A methionine on a β-strand, offering both a flexible hydrophobic side chain and a backbone available for hydrogen bonding, distinguished a largely helical site on the target, a stress-response A/B barrel domain-containing protein from Microbotryomycetes.

The target sequence was: MVVHHIVLFKLKPELTQEQRDTFLPICQEGLAKVPYGTSDAMGPPIYDAKAAGYEYGLYRQLKDIEEFQAYRACPEHMSLITGIVAERVAEMVSFQIEA

The starting antibody Fv was: VH: QVQLVQSGAEVKKPGSSVKVSCKASGGSLSVYIINWVRQAPGQGLEWMGGITELTREINYAQKFQGRVTITADKSTSTAYMELSSLRSEDTAVYYCARTPFFGPPPDDGEDVWGQGTTVTVSS VL: QSVLTQPPSASGTPGQRVTISCSGSSSNSRRYFINWYQQLPGTAPKLLIYDHKPAPSGVPDRFSGSKSGTSASLAISGLQSEDEADYYCAALDVRTEHMVFGGGIKLTVL

Computed backbone of the complex, before any changes:
Amino acid sequence: MVVHHIVLFKLKPELTQEQRDTFLPICQEGLAKVPYGTSDAMGPPIYDAKAAGYEYGLYRQLKDIEEFQAYRACPEHMSLITGIVAERVAEMVSFQIEA
Amino acid sequence: QVQLVQSGAEVKKPGSSVKVSCKASGGSLSVYIINWVRQAPGQGLEWMGGITELTREINYAQKFQGRVTITADKSTSTAYMELSSLRSEDTAVYYCARTPFFGPPPDDGEDVWGQGTTVTVSS
Amino acid sequence: QSVLTQPPSASGTPGQRVTISCSGSSSNSRRYFINWYQQLPGTAPKLLIYDHKPAPSGVPDRFSGSKSGTSASLAISGLQSEDEADYYCAALDVRTEHMVFGGGIKLTVL
């Protein structure tokens, strides 16, 4: 069954405007290097008022749970986690469905 | 380099509580699970629970549910574990350990354990 | 909740290959990572194997892990005297983030 992987981000309030503005393109560049998953979408919410303060969402498809585990564990993904996510993200939600 | 430095040894009476701290130096805790694991004298490792700060997720082993409280303070990069209603069988070394929630440790990172905190419960 | 069972001890001689086992009643390769930890006397544990792969940096190639059905194994080839330690398997449930340790096994190098 396909895994639909969803992540929502709140950025740290103390970031400079440049750090806030570059979050999306840096994440997109890094995700492009990850060898697992397809159908990427990443961007801000259409409706801020209903987004509970989350500033960006990420969607990615993995073909099954085994590919999702490989995605989580690969060096390219971990570099994003220990790099820009650790540096700039204050809070996140990680949510996956099988369908 | 990340190091986890724990608070000092404690001697406690039965029925009291203990709160052990675990401070990260040289890095952030936010993207890792901070686990609490104890080891009674001559015994094996026992997972008590863990916290992931970025996802605000806290999980407790069923054995400790209701007696353990795990928290974290972002501003000080410190995690805490409090165990209440202490008994003599709670005498143990208590470790904090970060583990990668999202996969194996990265090439430049390690699975890091604190030095351990000895808690002695005696009447 | 999973229970992980390990024999209490094992032994070997220098240069030998030793296999240390870990048996689980509810292990599922899709849902659980099985980790291995080494604990030298008087020290905190150290991660050797993440699931079936060596932890990054610092773990000799002679340590390897495997997983089959309800059990997992840690193999140590070319056994050395400094490998004398306690070894723990641990199951990490990736859905719930719960962890459980096996009872541990004392490896003696004769």
């Amino acid at each position: 069954m396909v895994v639909h992987h969803i992540v929502l981000f709140k950025l740290k309030p103390e970031l400079t405007q440049e750090q806030r503005d570059t979050f999306l393109p840096i994440c997109q560049e890094g995700l492009a290097k990850v060898p697992y998953g397809t159908s990427d979408a990443m961007g801000p919410p259409i409706y801020d008022a209903k987004a509970a303060g989350y500033e960006y969402g990420l969607y990615r498809q993995l073909k099954d749970i085994e590919e999702f585990q490989a995605y989580r564990a690969c060096p390219e993904h971990m570099s994003l986690i220990t790099g820009i996510v650790a540096e700039r993200v204050a809070e996140m939600v990680s949510f996956q469905i099988e369908a | 380099q990340v190091q986890l430095v724990q608070s000092g040894a404690e001697v406690k009476k039965p029925g009291s509580s203990v709160k052990v701290s675990c401070k990260a130096s040289g890095g952030s805790l936010s993207v890792y699970i901070i686990n609490w694991v104890r080891q009674a004298p001559g015994q094996g490792l026992e997972w008590m629970g863990g916290i992931t700060e970025l996802t605000r997720e806290i999980n407790y082993a069923q054995k400790f549910q209701g007696r353990v409280t795990i928290t974290a303070d972002k501003s000080t990069s410190t995690a805490y574990m409090e165990l209440s209603s202490l008994r003599s069988e709670d005498t143990a070394v208590y470790y904090c350990a970060r583990t990668p929630f999202f996969g194996p440790p990265p090439d430049d990172g390690e699975d890091v354990w604190g030095q351990g905190t000895t808690v002695t419960v005696s009447s | 909740q999973s229970v992980l069972t390990q024999p209490p001890s094992a032994s070997g001689t220098p240069g030998q290959r030793v296999t240390i086992s870990c048996s689980g009643s509810s292990s599922n390769s899709r849902r659980y990572f099985i980790n291995w930890y080494q604990q030298l006397p008087g020290t905190a544990p150290k991660l050797l194997i993440y699931d079936h792969k060596p932890a990054p940096s610092g773990v000799p190639d002679r340590f390897s892990g495997s997983k089959s059905g309800t059990s997992a194994s840690l193999a140590i080839s070319g056994l050395q005297s400094e490998d004398e330690a306690d070894y723990y398997c641990a199951a990490l449930d990736v859905r719930t983030e719960h962890m459980v340790f096996g009872g541990g096994i004392k490896l003696t190098v004769l």

All structures and binding effects described here were computed, and none was measured. Antibody residues carry H: or L: for the heavy or light chain and are numbered sequentially along each; target residues have no prefix. Each design was built on, and compared with, the best so far, called the reference.

The first design was H:T55Y/H:F102L/H:G103R. In CDR-H2, H:T55 had rested against the strand methionine, M92, while H:F102 and H:G103 in CDR-H3 had grazed R72, A73 and M78. The combination was predicted to bind worse and could not be placed reliably on the target, leaving the responsible substitution unidentified.

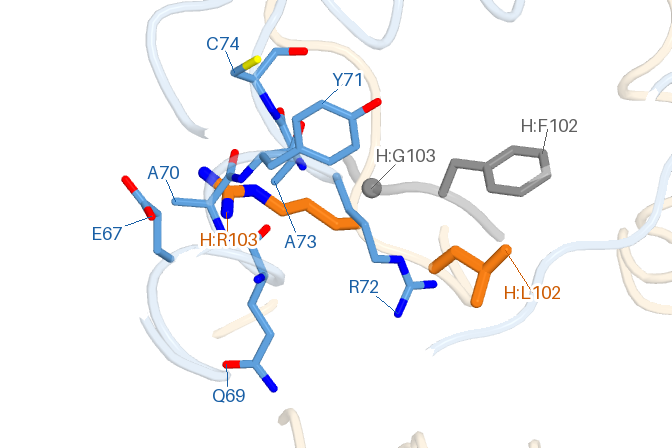
H:F102L/H:G103R overlaid on the reference pose near Q69, R72 and A73, with old side chains gray, new ones orange and target residues blue. Here and below, any dashes link polar atoms that lie close in one sampled model; only those that persist from model to model count as bonds in the text.

H:L54I altered a CDR-H2 leucine that lay against V89, A90, E91 and M92 and shared a backbone hydrogen bond with M92. The calculation favored it, and it became the reference. Isoleucine kept these interactions except the contact with A90. Its β-branched side chain may have suited an extended backbone alongside the target strand.

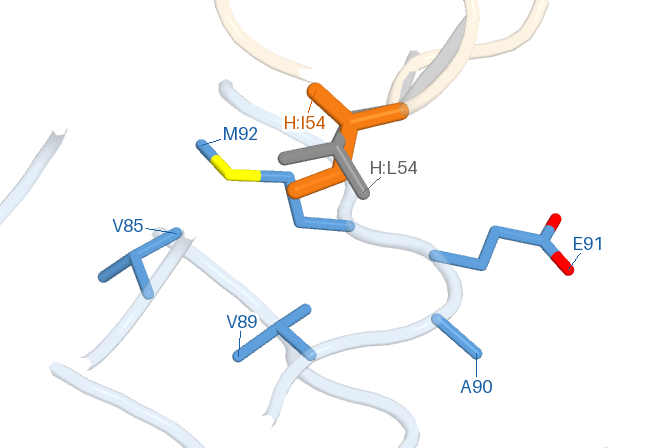
H:L54I beside V89, A90, E91 and M92.

In H:F102Y/H:G103A/L:H52N, the phenylalanine being replaced now lay against H77, the glycine skimmed R72, A73 and M78, and the CDR-L2 histidine had no lasting contact. The result was a predicted loss. No dependable pose emerged to explain it.

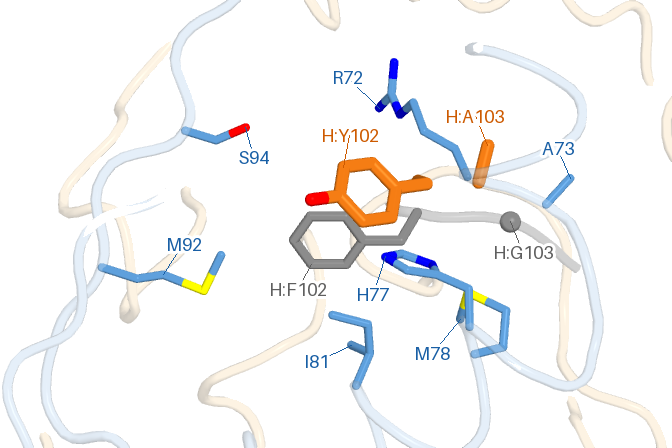
H:F102Y/H:G103A near R72, A73, H77 and M78.

H:P104E replaced a CDR-H3 proline that sat against A73. This was computed to be unfavorable, and the binding geometry was uncertain. Exchanging a rigid ring for a flexible, charged side chain may have loosened the loop.

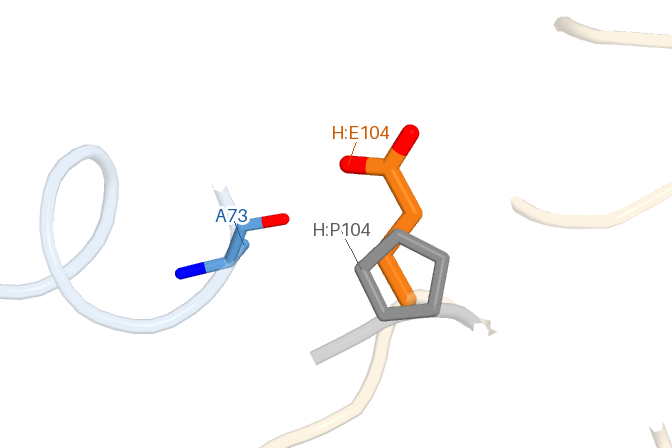
H:P104E next to A73.

H:I54A shortened the side chain that met V89, E91 and M92. The design was predicted to bind far worse and had no reliable pose. Since alanine can still form backbone hydrogen bonds, the likely cause was lost hydrophobic bulk against the strand.

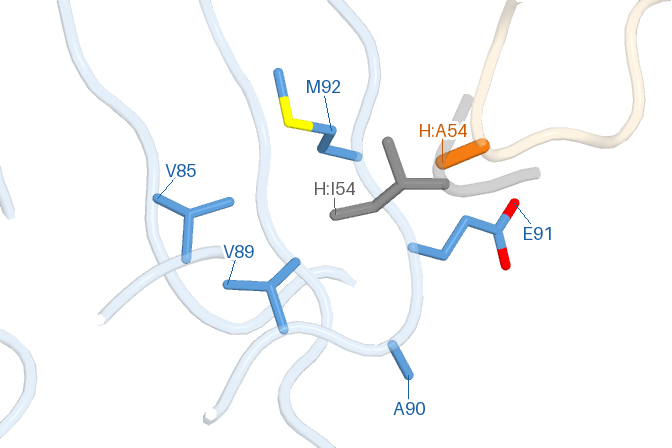
H:I54A overlaid on the reference pose beside V89, E91 and M92.

Next came H:P100L/H:F102Y/L:R95F. Of the original residues, only H:F102 had a steady partner, H77. The set was predicted to stabilize the complex and was carried forward. H:L100 reached M78, H:Y102 lay against R72 and M78, and L:F95 in CDR-L3 brushed Q69; elsewhere, H:V31 gained contact with V85 and H:P104 left A73. Covering the hydrophobic M78 plausibly helped, although no substitution could be credited individually.

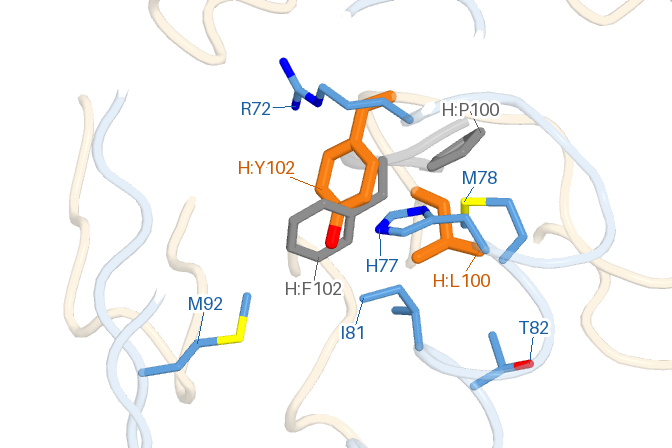
H:P100L/H:F102Y among R72, H77, M78 and I81.

H:G103E/H:P106Y changed a glycine lightly touching A73 and M78 and a proline resting on T82. The calculation disfavored the pair. The glutamate only skimmed A73, P75 and M78, and the tyrosine found no steady partner. New light-chain contacts, including a salt bridge from L:E97 to R72, apparently did not offset the lost proline packing or the charge placed beside nonpolar residues.

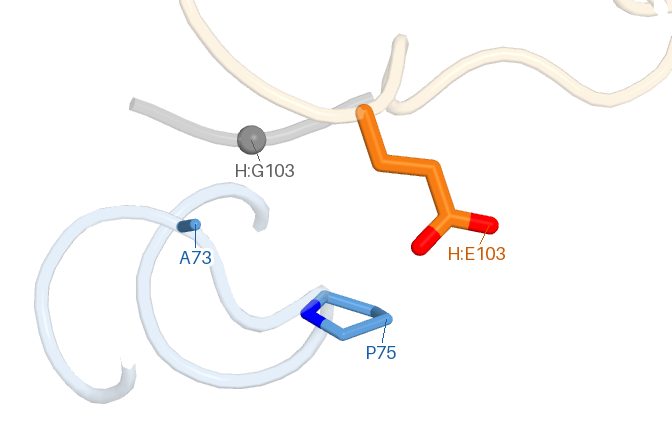
H:G103E near A73 and P75, with the old binder overlaid on the new pose.

In H:S30T/H:R56G, the CDR-H1 serine had grazed A86, while the CDR-H2 arginine had lain against E91 in a salt bridge. Binding was predicted to be worse. The threonine made only glancing contact with K12, A86 and V89, and the glycine held none. Loss of the charge pair was the likeliest cause, though it was not tested alone.

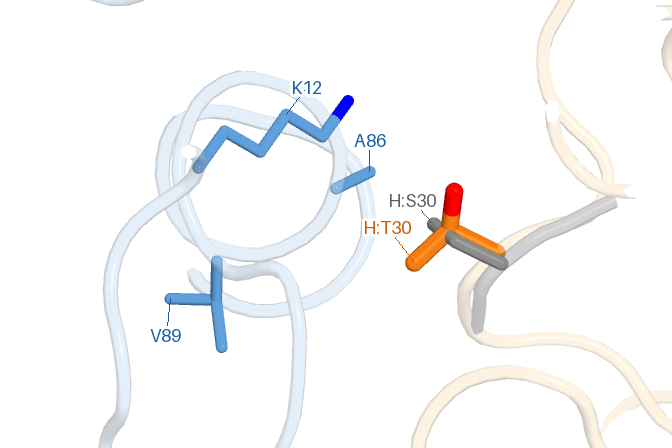
H:S30T near K12, A86 and V89.

H:T55E/L:P54K replaced the threonine against M92 and a CDR-L2 proline without steady contact. A predicted gain made this the new reference. The glutamate merely brushed M92 and S94, and the lysine had no partner. Elsewhere, L:E97 formed a salt bridge with R72 and H:Y102 left M78. The bridge may have contributed, but the substituted residues' own contacts did not explain the gain.

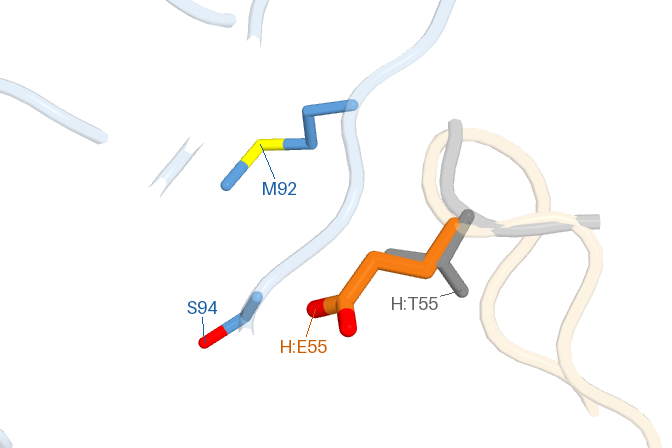
H:T55E beside M92 and S94.

H:G103A added a methyl group at a position that by then had no persistent contact. It was computed to be favorable and was retained. The alanine settled against M78, and L:F95 gained contact with I65. A small nonpolar group probably filled space beside the methionine and may have stiffened the loop. The earlier loss involving this substitution could have reflected its companions or the different reference.

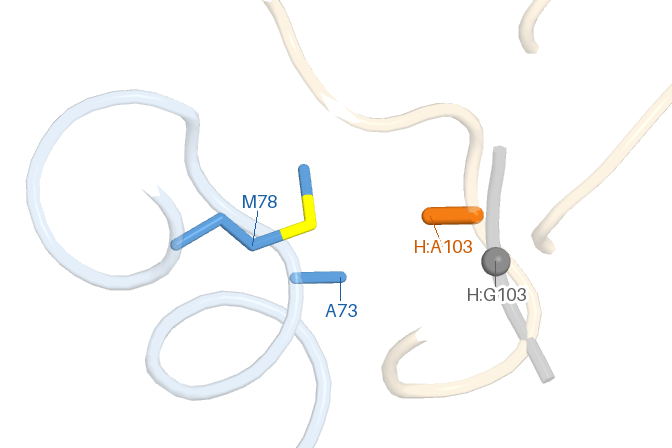
H:G103A beside A73 and M78.

L:R30K/L:H98I exchanged a CDR-L1 arginine that skimmed I65 and E66 and a CDR-L3 histidine with no regular partner. The pair was predicted to destabilize the complex. The lysine grazed only E66 and the isoleucine remained unengaged, differences too small to give a clear reason.

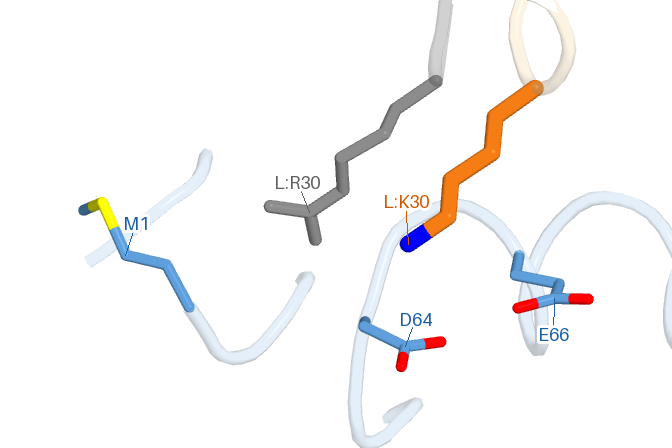
L:R30K near M1, D64 and E66.

H:P104E was then made on the current reference, where the proline only brushed M78. The predicted loss was large. The glutamate made no steady contact, and although H:Y102 gained R72, H:F101 lost H77 and L:F33 lost Q69. Both results for this substitution suggested that the proline mattered chiefly by shaping CDR-H3.

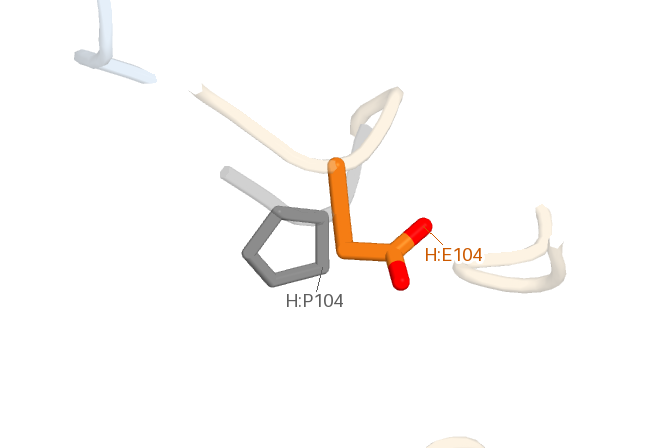
H:P104E, with no target residue close enough to be drawn.

H:F101Q/H:E110D altered a phenylalanine that nestled against R72, H77 and I81 and had a backbone hydrogen bond to Q69, together with a glutamate lacking steady contact. The calculation disfavored this design. Neither new residue engaged the target, although H:Y102 gained contact with R72. Removal of the aromatic ring was the probable cost.

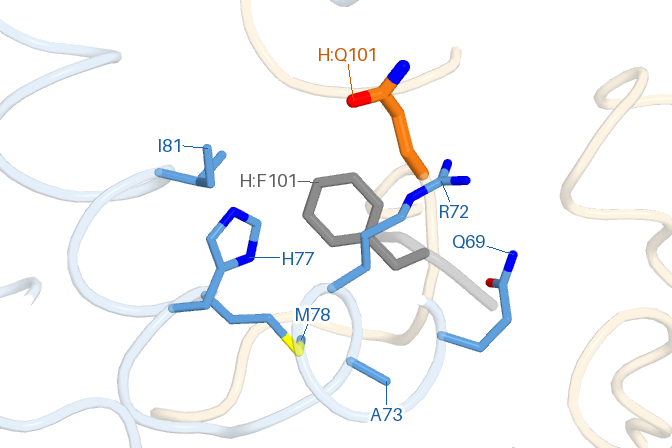
H:F101Q among Q69, R72, H77 and I81.

L:V94S put a hydroxyl group where a CDR-L3 valine had met I65. It was predicted to bind worse. The serine hydrogen-bonded to Q69 instead, but such a bond competes with water and presumably did not repay the lost hydrophobic contact.

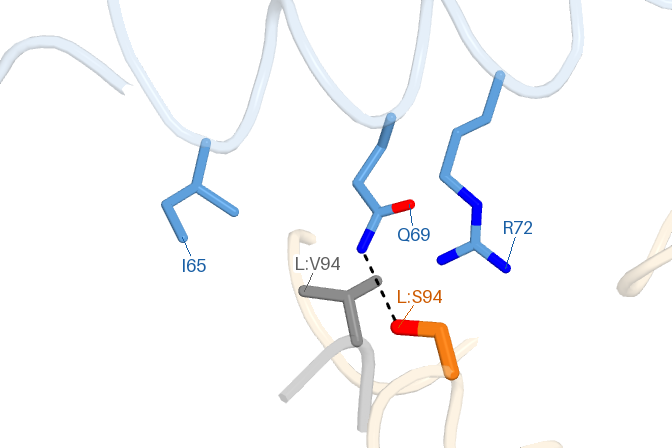
L:V94S near I65, Q69 and R72.

H:F101Q alone removed the ring lying against R72, H77 and I81. This was computed to be strongly unfavorable. The glutamine hydrogen-bonded to R72, which H:Y102 also contacted, but the original packing, the backbone bond to Q69 and the L:E97 salt bridge were gone. A polar amide seemed unable to replace the ring's broad nonpolar surface.

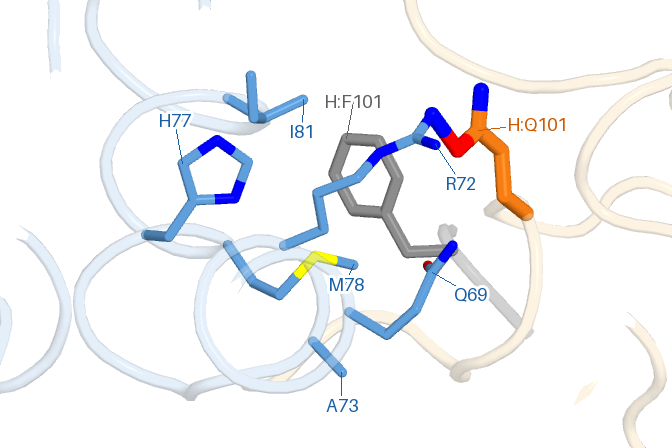
H:F101Q alone, with Q69, R72, H77 and I81.

H:F101Q/L:R30K combined replacement of that same ring with a change to the arginine grazing I65 and E66. The outcome was a predicted loss. The glutamine only skimmed R72, H:Y102 met R72, and L:F33 left Q69. The lysine, however, lay against E66 in a salt bridge and had a backbone hydrogen bond to Q69, which may explain why the loss was smaller than for H:F101Q alone.

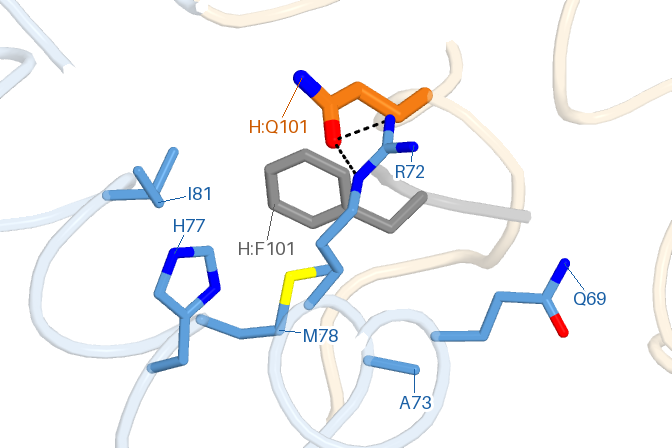
H:F101Q in the paired design, near Q69, R72, H77 and I81.

The best design was therefore the reference established by H:G103A. It carried H:L54I/H:T55E/H:P100L/H:F102Y/H:G103A/L:P54K/L:R95F, had a confidently modelled interface, and was predicted to bind far better than the starting Fv.

Its sequence was: VH: QVQLVQSGAEVKKPGSSVKVSCKASGGSLSVYIINWVRQAPGQGLEWMGGITEIEREINYAQKFQGRVTITADKSTSTAYMELSSLRSEDTAVYYCARTLFYAPPPDDGEDVWGQGTTVTVSS VL: QSVLTQPPSASGTPGQRVTISCSGSSSNSRRYFINWYQQLPGTAPKLLIYDHKKAPSGVPDRFSGSKSGTSASLAISGLQSEDEADYYCAALDVFTEHMVFGGGIKLTVL

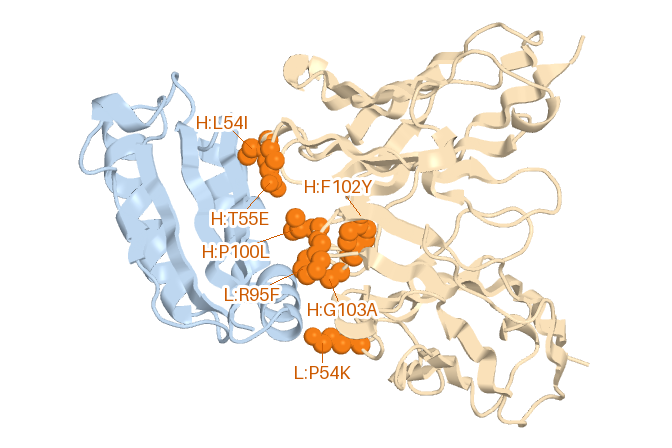
The final complex, with the target pale blue, the binder pale orange and side chains differing from the start as orange spheres.

Overall, the predictions favored nonpolar packing on both the strand and the helices, flanked by charge pairs. At the strand, they preferred a bulky aliphatic residue at H:54, isoleucine over leucine, with its backbone bonded to M92 and with H:R56 paired to E91. On the helices, they favored the ring of H:F101 against R72, H77 and I81, a small alanine at H:103 against M78, and proline at H:104, probably for loop shape. The best model also covered M78 with H:L100 and H:P106, surrounded I65 with L:F33, L:V94 and L:F95, and paired L:E97 with R72. The calculation disfavored shrinking H:I54, making H:F101 or L:V94 polar even when a hydrogen bond resulted, and replacing H:P104 with glutamate. Large charged residues at H:103 and removal of H:R56 or H:P106 also accompanied predicted losses, though only in combined designs.